The target is a DUF4142 domain-containing protein from Armatimonadota, possibly represented here by a single domain.

Target sequence: MSRWMCVVSVLLLGGCGSDSSKAGVSAPASSPPTSMGSPATPEERLFESLRSAAFQFAASVTGIESSLEEARGLAASSAVSAETKEALADVIDYLDSAGSIVSELTDIVPSRSDLAVQFKNYKKKRESHALTAEDALADLQECRGLLSSIVESTPVGRASGVEHLLSVIEVNIQDVEGALRTLTEDLD

The site is a mostly helical surface facing two helices of a 65-residue minibinder. All structures and binding changes described here are computational predictions, not laboratory observations.

Starting binder: SRLEQYKALYNTKVSQLAGAKERYKAAMKIEPGSKKIDGEFDRSAHKREKAINLMTIFIEEELAQ

Backbone model:
């Protein structure tokens, strides 16, 4: 714990305005004891679904931004053809779009008190967030299609940079699909 | 455990951002004052730092339980 906390503290020195406070984590003392192995309430399940998805989206956006950096590097390389550079320009646009969408999806977790007061509203918003995640997924799938086409039209051994980018994009897709699954799982 | 998974993923993402910062510094030595490279890096770093900050919050919440 202490080594982990030291690493976390050092990283936060240059961060943007953070709301990382233990006060924001203080769950009210509940009358029903959950320590007895009771099933989570519908509100607890909705909160955990949104919280888990937000964490998955946070991890996904960093992966997408890494793919974006890699795509820009390939597009600037003298080793790729002009046709490949044109396709990579489209890939870059789709990755930038997907990264922006997923970055917005990291902000979906309300306070526990807001969720309790507006449960049906947040349950509805969860459905809307899933649709938004599908838009990001569609952008990533366009990237996969464009990169697959490049790999198929390029002689073996001459597409290694594009093949690597394609493999990372497939991981980005899997990550967004996982978060989408979290947002669409039955809460009952 | 969920906390171990959060920590491992967090550590990976922090390392990747540090690498991106080093590559940005190298690119600026080759093309000093490039507004294109600055803009691309700033937009990407903002998204990555926001995401890492959220992961930190989640990990701190898990540690408090």
């Amino acid at each position: 714990m202490s080594r982990w906390m030291c690493v976390v503290s050092v990283l936060l020195l240059g961060g943007c305005g953070s709301d990382s406070s233990k006060a924001g984590v203080s769950a009210p003392a509940s009358s029903p004891p959950t320590s007895m192995g009771s099933p989570a309430t519908p509100e607890e399940r909705l909160f955990e679904s949104l919280r888990s998805a937000a964490f998955q989206f946070a991890a996904s956006v960093t992966g997408i931004e890494s793919s974006l950096e890699e795509a820009r590097g390939l597009a600037a390389s003298s080793a790729v053809s002009a046709e490949t550079k044109e396709a990579l320009a489209d890939v870059i646009d789709y990755l930038d779009s997907a990264g922006s969408i997923v970055s917005e999806l990291t902000d979906i977790v309300p306070s526990r008190s807001d969720l309790a007061v507006q449960f049906k509203n947040y349950k509805k918003k969860r459905e809307s967030h899933a649709l938004t995640a599908e838009d990001a997924l569609a952008d990533l799938q366009e990237c996969r299609g464009l990169l697959s086409s490049i790999v198929e039209s390029t002689p073996v051994g001459r597409a290694s940079g594009v093949e690597h980018l394609l493999s990372v994009i497939e991981v980005n897709i899997q990550d967004v699909e996982g978060a989408l699954r979290t947002l669409t799982e039955d809460l009952d | 455990s969920r906390l171990e998974q959060y920590k491992a993923l967090y550590n990976t993402k922090v390392s990747q951002l540090a690498g991106a910062k080093e590559r940005y510094k190298a690119a600026m030595k080759i093309e000093p004052g490039s507004k294109k490279i600055d803009g691309e890096f700033d937009r990407s770093a903002h998204k990555r730092e926001k995401a890492i900050n959220l992961m930190t919050i989640f990990i701190e919440e898990e540690l408090a339980q």

On the target, a nonpolar patch of Phe55, Ala58 and Ala59 lies between Arg51 and a polar stretch containing Thr62, Glu65, Glu69 and Arg72. Asp96, Ser100 and Ser103 line a neighbouring helix. Each trial mutates the best binder design so far and is compared with it.

## Trial 1

Lys7 to Ile, Tyr10 to Asp and Lys47 to Tyr are combined. Lys7 and Tyr10 contribute little contact, whereas Lys47 forms salt bridges with target Glu65 and Asp96. The variant underperforms in silico by a wide margin. It has no reliable binding pose. A rigid ring may fit poorly where the flexible lysine lay, though the other mutations could be responsible.

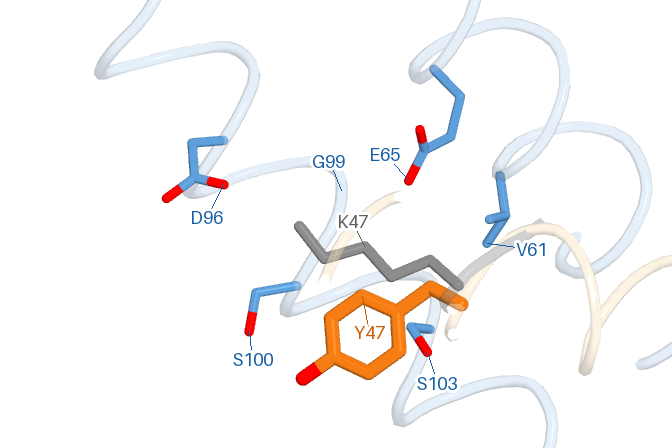
Lys47 to Tyr near target Glu65, Asp96 and Ser103, with the old side chain gray, the new one orange and target residues blue. These views use one predicted model apiece and draw its polar contacts as dashes; the description keeps to bonds found in a majority of the models.

## Trial 2

The mutations are Thr12 to Val, Lys47 to Arg and Arg48 to Tyr. Thr12 has no stable partner, Lys47 bridges target Glu65 and Asp96, and Arg48 pairs with target Glu69. This combination outperforms the starting design in silico and is carried forward. In a shifted pose, Arg47 keeps both salt bridges, Tyr48 rests on target Glu65, and Val12 grazes target Trp4 and Thr62. Added nonpolar contact may help, but no single mutation can be credited.

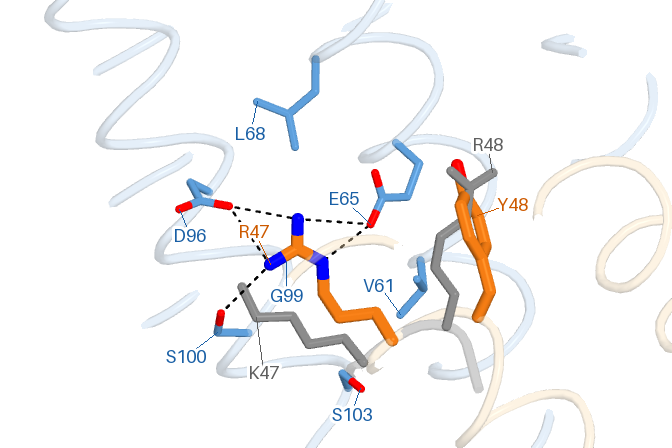
Lys47 to Arg and Arg48 to Tyr near target Glu65, Leu68 and Asp96.

## Trial 3

Glu40 to Lys alters a residue that forms a salt bridge with target Arg72. In silico, the variant underperforms severely. No dependable pose emerges, probably because an attractive charge pair becomes a repulsive one.

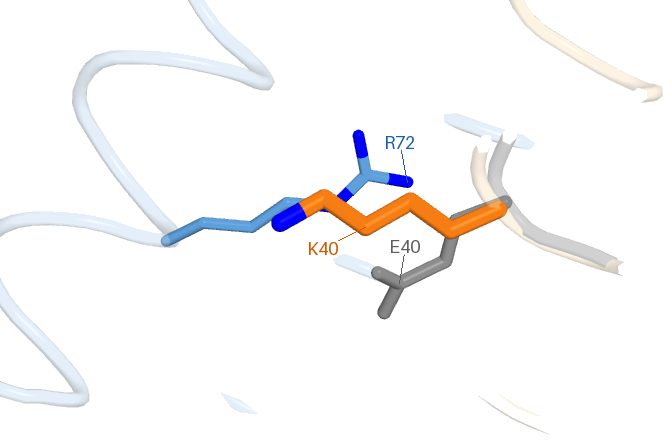
Glu40 to Lys beside target Arg72.

## Trial 4

Arg47 to Tyr accompanies Lys50 to Asn. Arg47 pairs with target Glu65 and Asp96, and Lys50 with target Glu104. The pair greatly underperforms the best design so far in silico. The binder cannot be placed with confidence. This second loss with Tyr47 suggests a poor fit for the ring, although it is never tested alone.

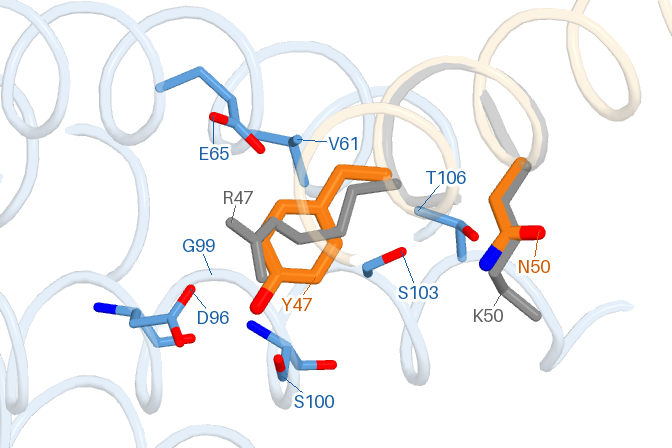
Arg47 to Tyr and Lys50 to Asn near target Glu65, Asp96 and Ser103.

## Trial 5

His46 to Arg changes a residue without lasting target contact, and Phe58 to Trp changes one lying against target Arg51 and Phe55. Together they underperform heavily in silico. The pose is uncertain. The larger indole may crowd the space that phenylalanine fills, but an effect of Arg46 cannot be excluded.

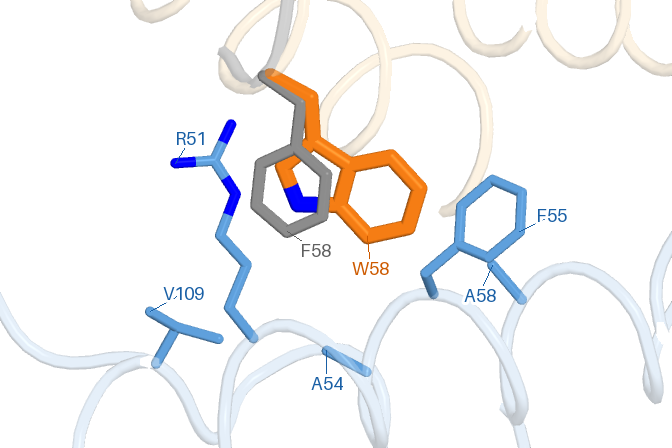
Phe58 to Trp near target Arg51, Ala54 and Phe55.

## Trial 6

Glu62 to Pro replaces a salt-bridge partner of target Arg51, near the end of the binder's second helix. The result is a design that substantially underperforms in silico. The binder adopts a different pose, with Pro62 making no stable target contact. Both the lost charge and proline's tendency to disrupt helices are plausible causes.

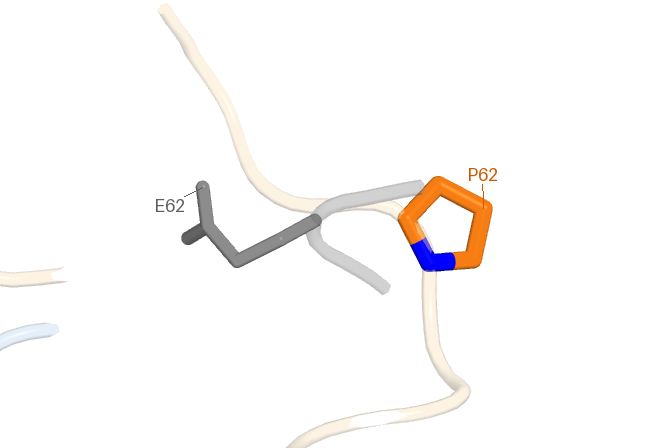
Glu62 to Pro, with no target residue close enough to be drawn.

## Trial 7

This trial combines Glu40 to Asp, Arg43 to His and Leu54 to Phe. The original residues pair with target Arg72, pair with target Asp96 and touch target Ala54, respectively. In silico, the combination underperforms by a large margin. No credible pose is found. The shorter Asp40 and His43 may not reach their partners, or Phe54 may be too bulky.

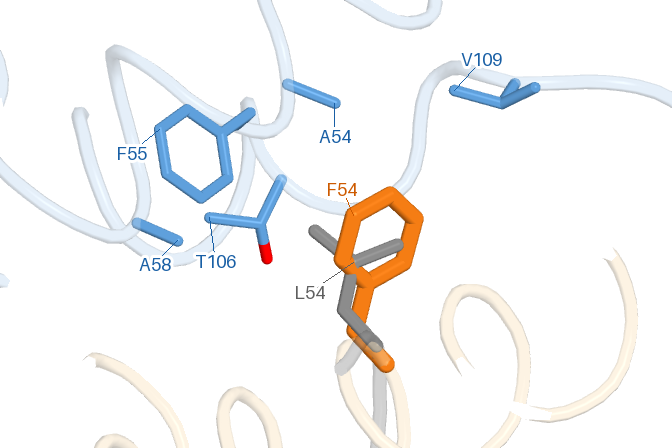
Leu54 to Phe near target Ala54, Ala58 and Thr106.

## Trial 8

Glu40 to Phe puts an aromatic ring in place of the acid paired with target Arg72. This mutation sharply underperforms in silico. Phe40 lies against target Leu68 and Arg72, but the pose shifts and binder Phe58 loses target Phe55. Nonpolar contact here apparently cannot replace the salt bridge.

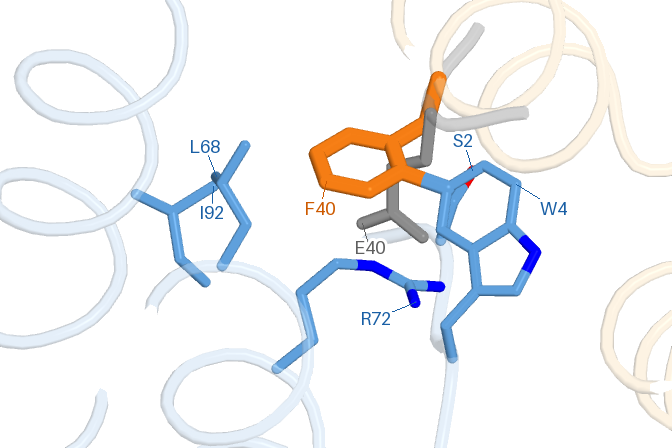
Glu40 to Phe near target Leu68 and Arg72.

## Trial 9

Ala20 to Leu and Ile57 to Lys affect residues with no persistent target contact. The variant outperforms the best design so far in silico, and both mutations are retained. Leu20 still has no partner, and Lys57 only brushes target Val109. The contacts do not explain the gain.

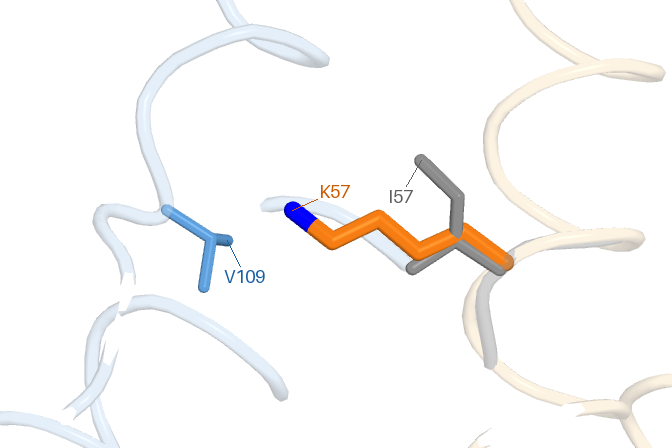
Ile57 to Lys beside target Val109.

## Trial 10

Arg2 to Pro, Arg47 to Leu and Glu62 to Tyr each remove a charge. Arg2 pairs with target Glu48, Arg47 with target Glu65 and Asp96, and Glu62 with target Arg51. The triple mutant strongly underperforms in silico. The pose shifts, Pro2 and Tyr62 lack stable partners, and Leu47 touches target Val61 and Glu65. Losing the salt bridges at positions 2 and 62 may loosen that end of the interface.

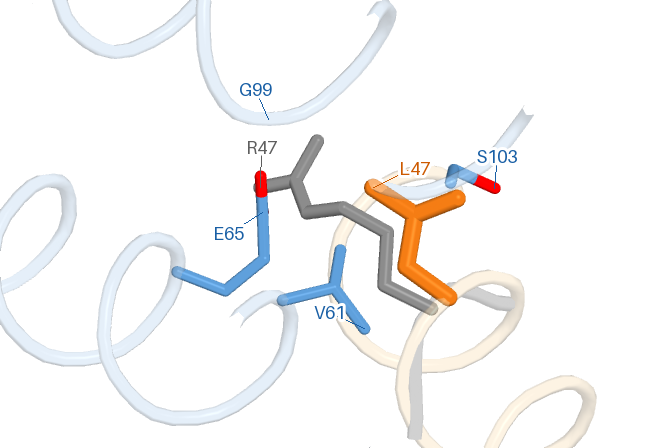
Arg47 to Leu near target Val61, Glu65 and Ser103.

## Trial 11

Lys13 to Leu replaces a side chain that hydrogen-bonds to target Thr62 and the backbone of target Ala58. In silico, it outperforms the best design so far and is kept. Leu13 sits against target Thr62, which also gains closer contact with binder Val12 and a backbone hydrogen bond from binder Gln16. Leucine probably covers this surface without the cost of partly burying a charge.

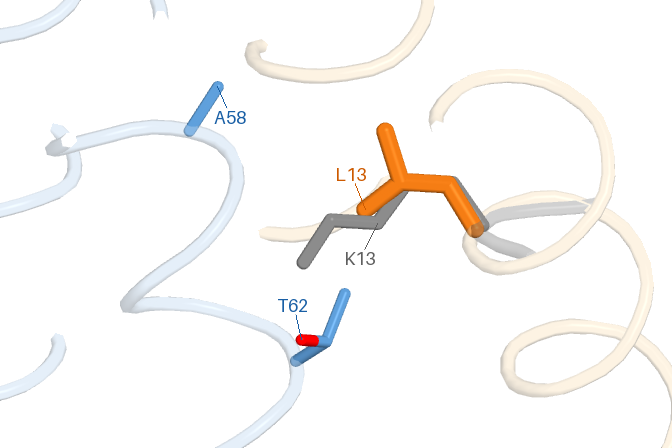
Lys13 to Leu near target Ala58 and Thr62.

## Trial 12

Arg47 to Gln neutralises the residue bridging target Glu65 and Asp96. The variant performs about equally in silico, so Arg47 stays. Gln47 lies along target Glu65, Gly99, Ser100 and Ser103, and hydrogen-bonds to Ser103. These contacts appear to offset the lost salt bridges.

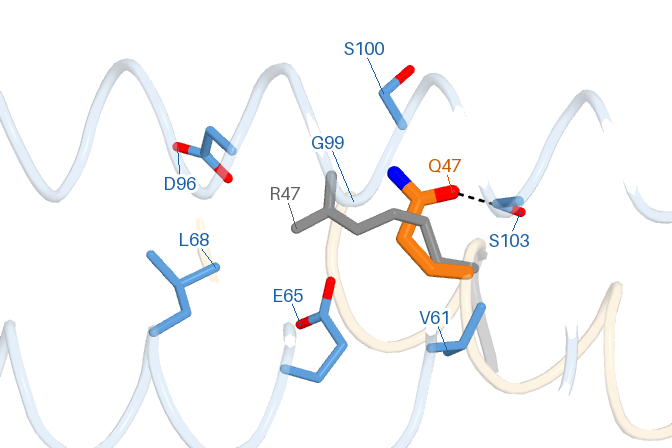
Arg47 to Gln near target Glu65, Asp96 and Ser103.

## Trial 13

The mutations are Arg23 to Asn, Leu54 to Ile and Phe58 to Tyr. Arg23 pairs with target Glu69, Leu54 touches target Ala54 and Thr106, and Phe58 touches target Arg51 and Phe55. Performance in silico is essentially unchanged, and the set is not adopted. Asn23 hydrogen-bonds to target Glu69, Ile54 meets target Thr106 and Asp107, and Tyr58 keeps target Arg51. Each retains a former partner, which may explain the tolerance.

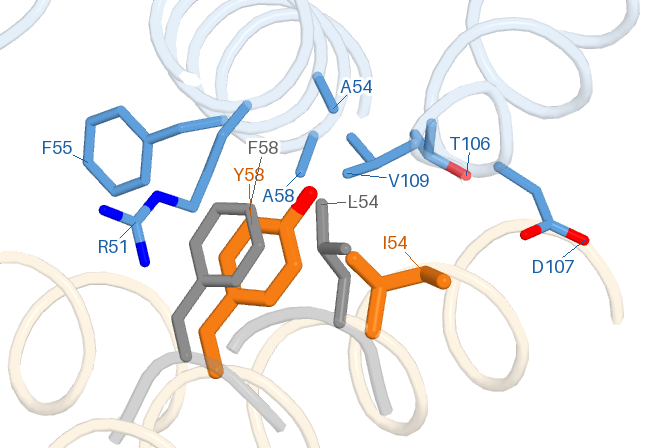
Phe58 to Tyr and Leu54 to Ile near target Arg51, Phe55 and Thr106.

## Trial 14

Tyr6 to Glu, Arg23 to Trp and Lys50 to Arg are made together. Tyr6 lies on target Arg51 and Phe55, while Arg23 and Lys50 pair with target Glu69 and Glu104, respectively. The design underperforms considerably in silico. In a shifted pose, Glu6 pairs with target Arg51 and Arg50 adds a bridge to target Asp107, but Trp23 has no stable partner. The new bridges may not make up for losing the Tyr6 ring and the link to Glu69.

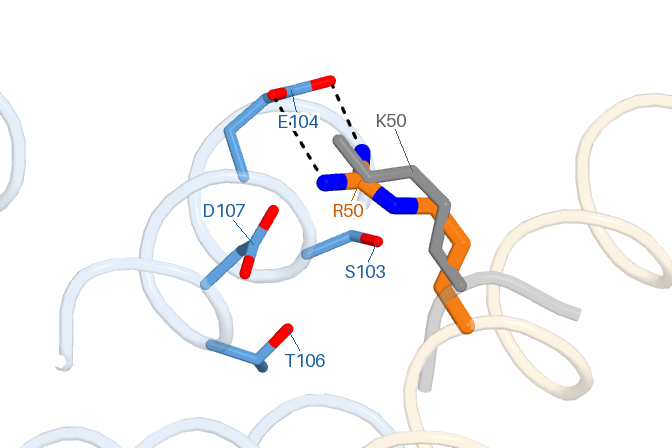
Lys50 to Arg near target Glu104 and Asp107.

## Trial 15

Arg47 to Leu, now alone, removes that residue's salt bridges to target Glu65 and Asp96. It roughly matches the best design so far in silico and is not retained. Leu47 rests on target Gly99 and Ser103, and the pose shifts so that binder Arg43 pairs with target Glu65, possibly compensating. The loss in trial 10 therefore more likely involves Pro2 or Tyr62.

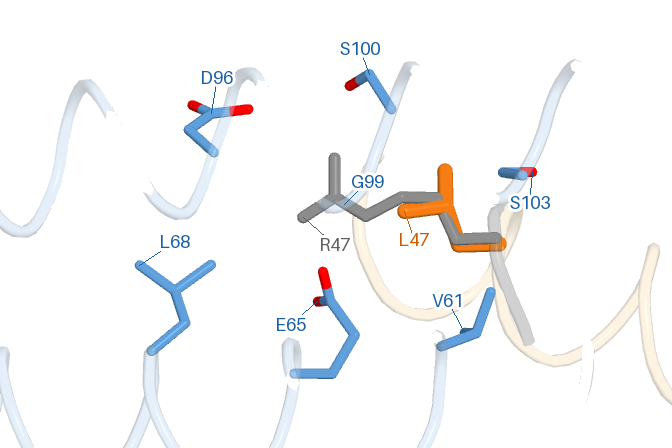
Arg47 to Leu near target Glu65, Gly99 and Ser103.

## Trial 16

Gln5 to Met changes a residue that only grazes target Phe55. In silico there is no appreciable difference, and Gln5 remains. Met5 makes fuller contact with target Phe55, but binder Tyr6 no longer packs against target Arg51, so the effects may cancel.

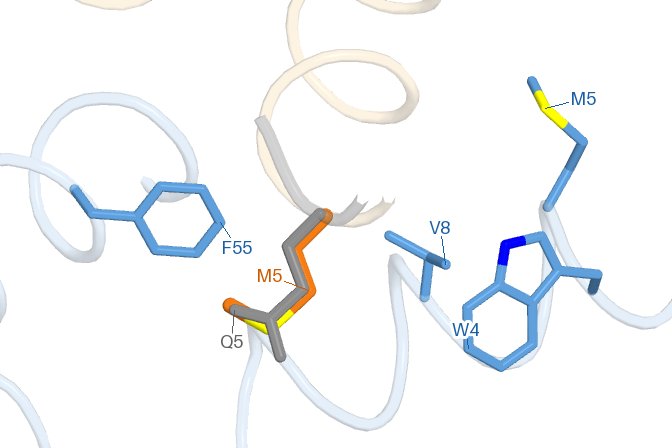
Gln5 to Met near target Trp4, Val8 and Phe55.

## Final design

The overall best comes from trial 11 and carries Thr12 to Val, Lys13 to Leu, Ala20 to Leu, Lys47 to Arg, Arg48 to Tyr and Ile57 to Lys. It far outperforms the starting design in silico, with a confidently predicted interface.

Final binder: SRLEQYKALYNVLVSQLAGLKERYKAAMKIEPGSKKIDGEFDRSAHRYEKAINLMTKFIEEELAQ

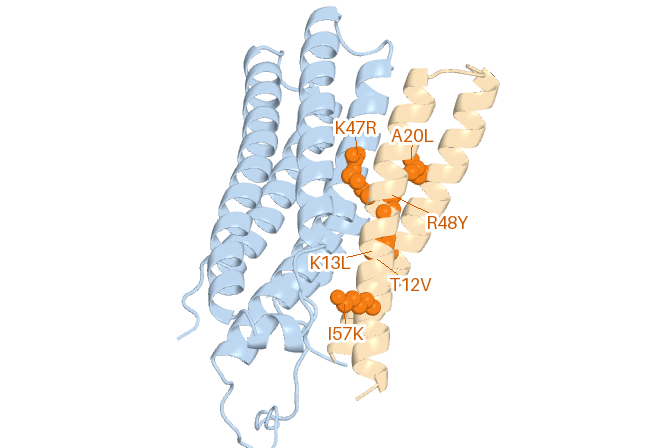
The final complex, with the target pale blue, the binder pale orange and side chains that differ from the start as orange spheres.

## What the predictions favor

The predictions favor a nonpolar centre flanked by complementary charges. Binder Tyr6, Leu9, Ala51, Met55 and Phe58 cover the patch around target Phe55 and Ala58. Target Thr62 is met by Val12 and Leu13, with leucine preferred over lysine at position 13.

At the flanks, single mutations most clearly support binder Glu40 opposite target Arg72 and Glu62 opposite target Arg51, although the latter rests on a proline substitution. Arg23 and Lys50 face target acids but are never varied alone. Position 47 accepts arginine, glutamine or leucine, so its charge appears dispensable.

The predictions argue against lysine or phenylalanine at binder position 40 and proline at 62. Tyrosine at 47, tryptophan at 23 or 58 and phenylalanine at 54 also warrant caution, though each appears only alongside other mutations.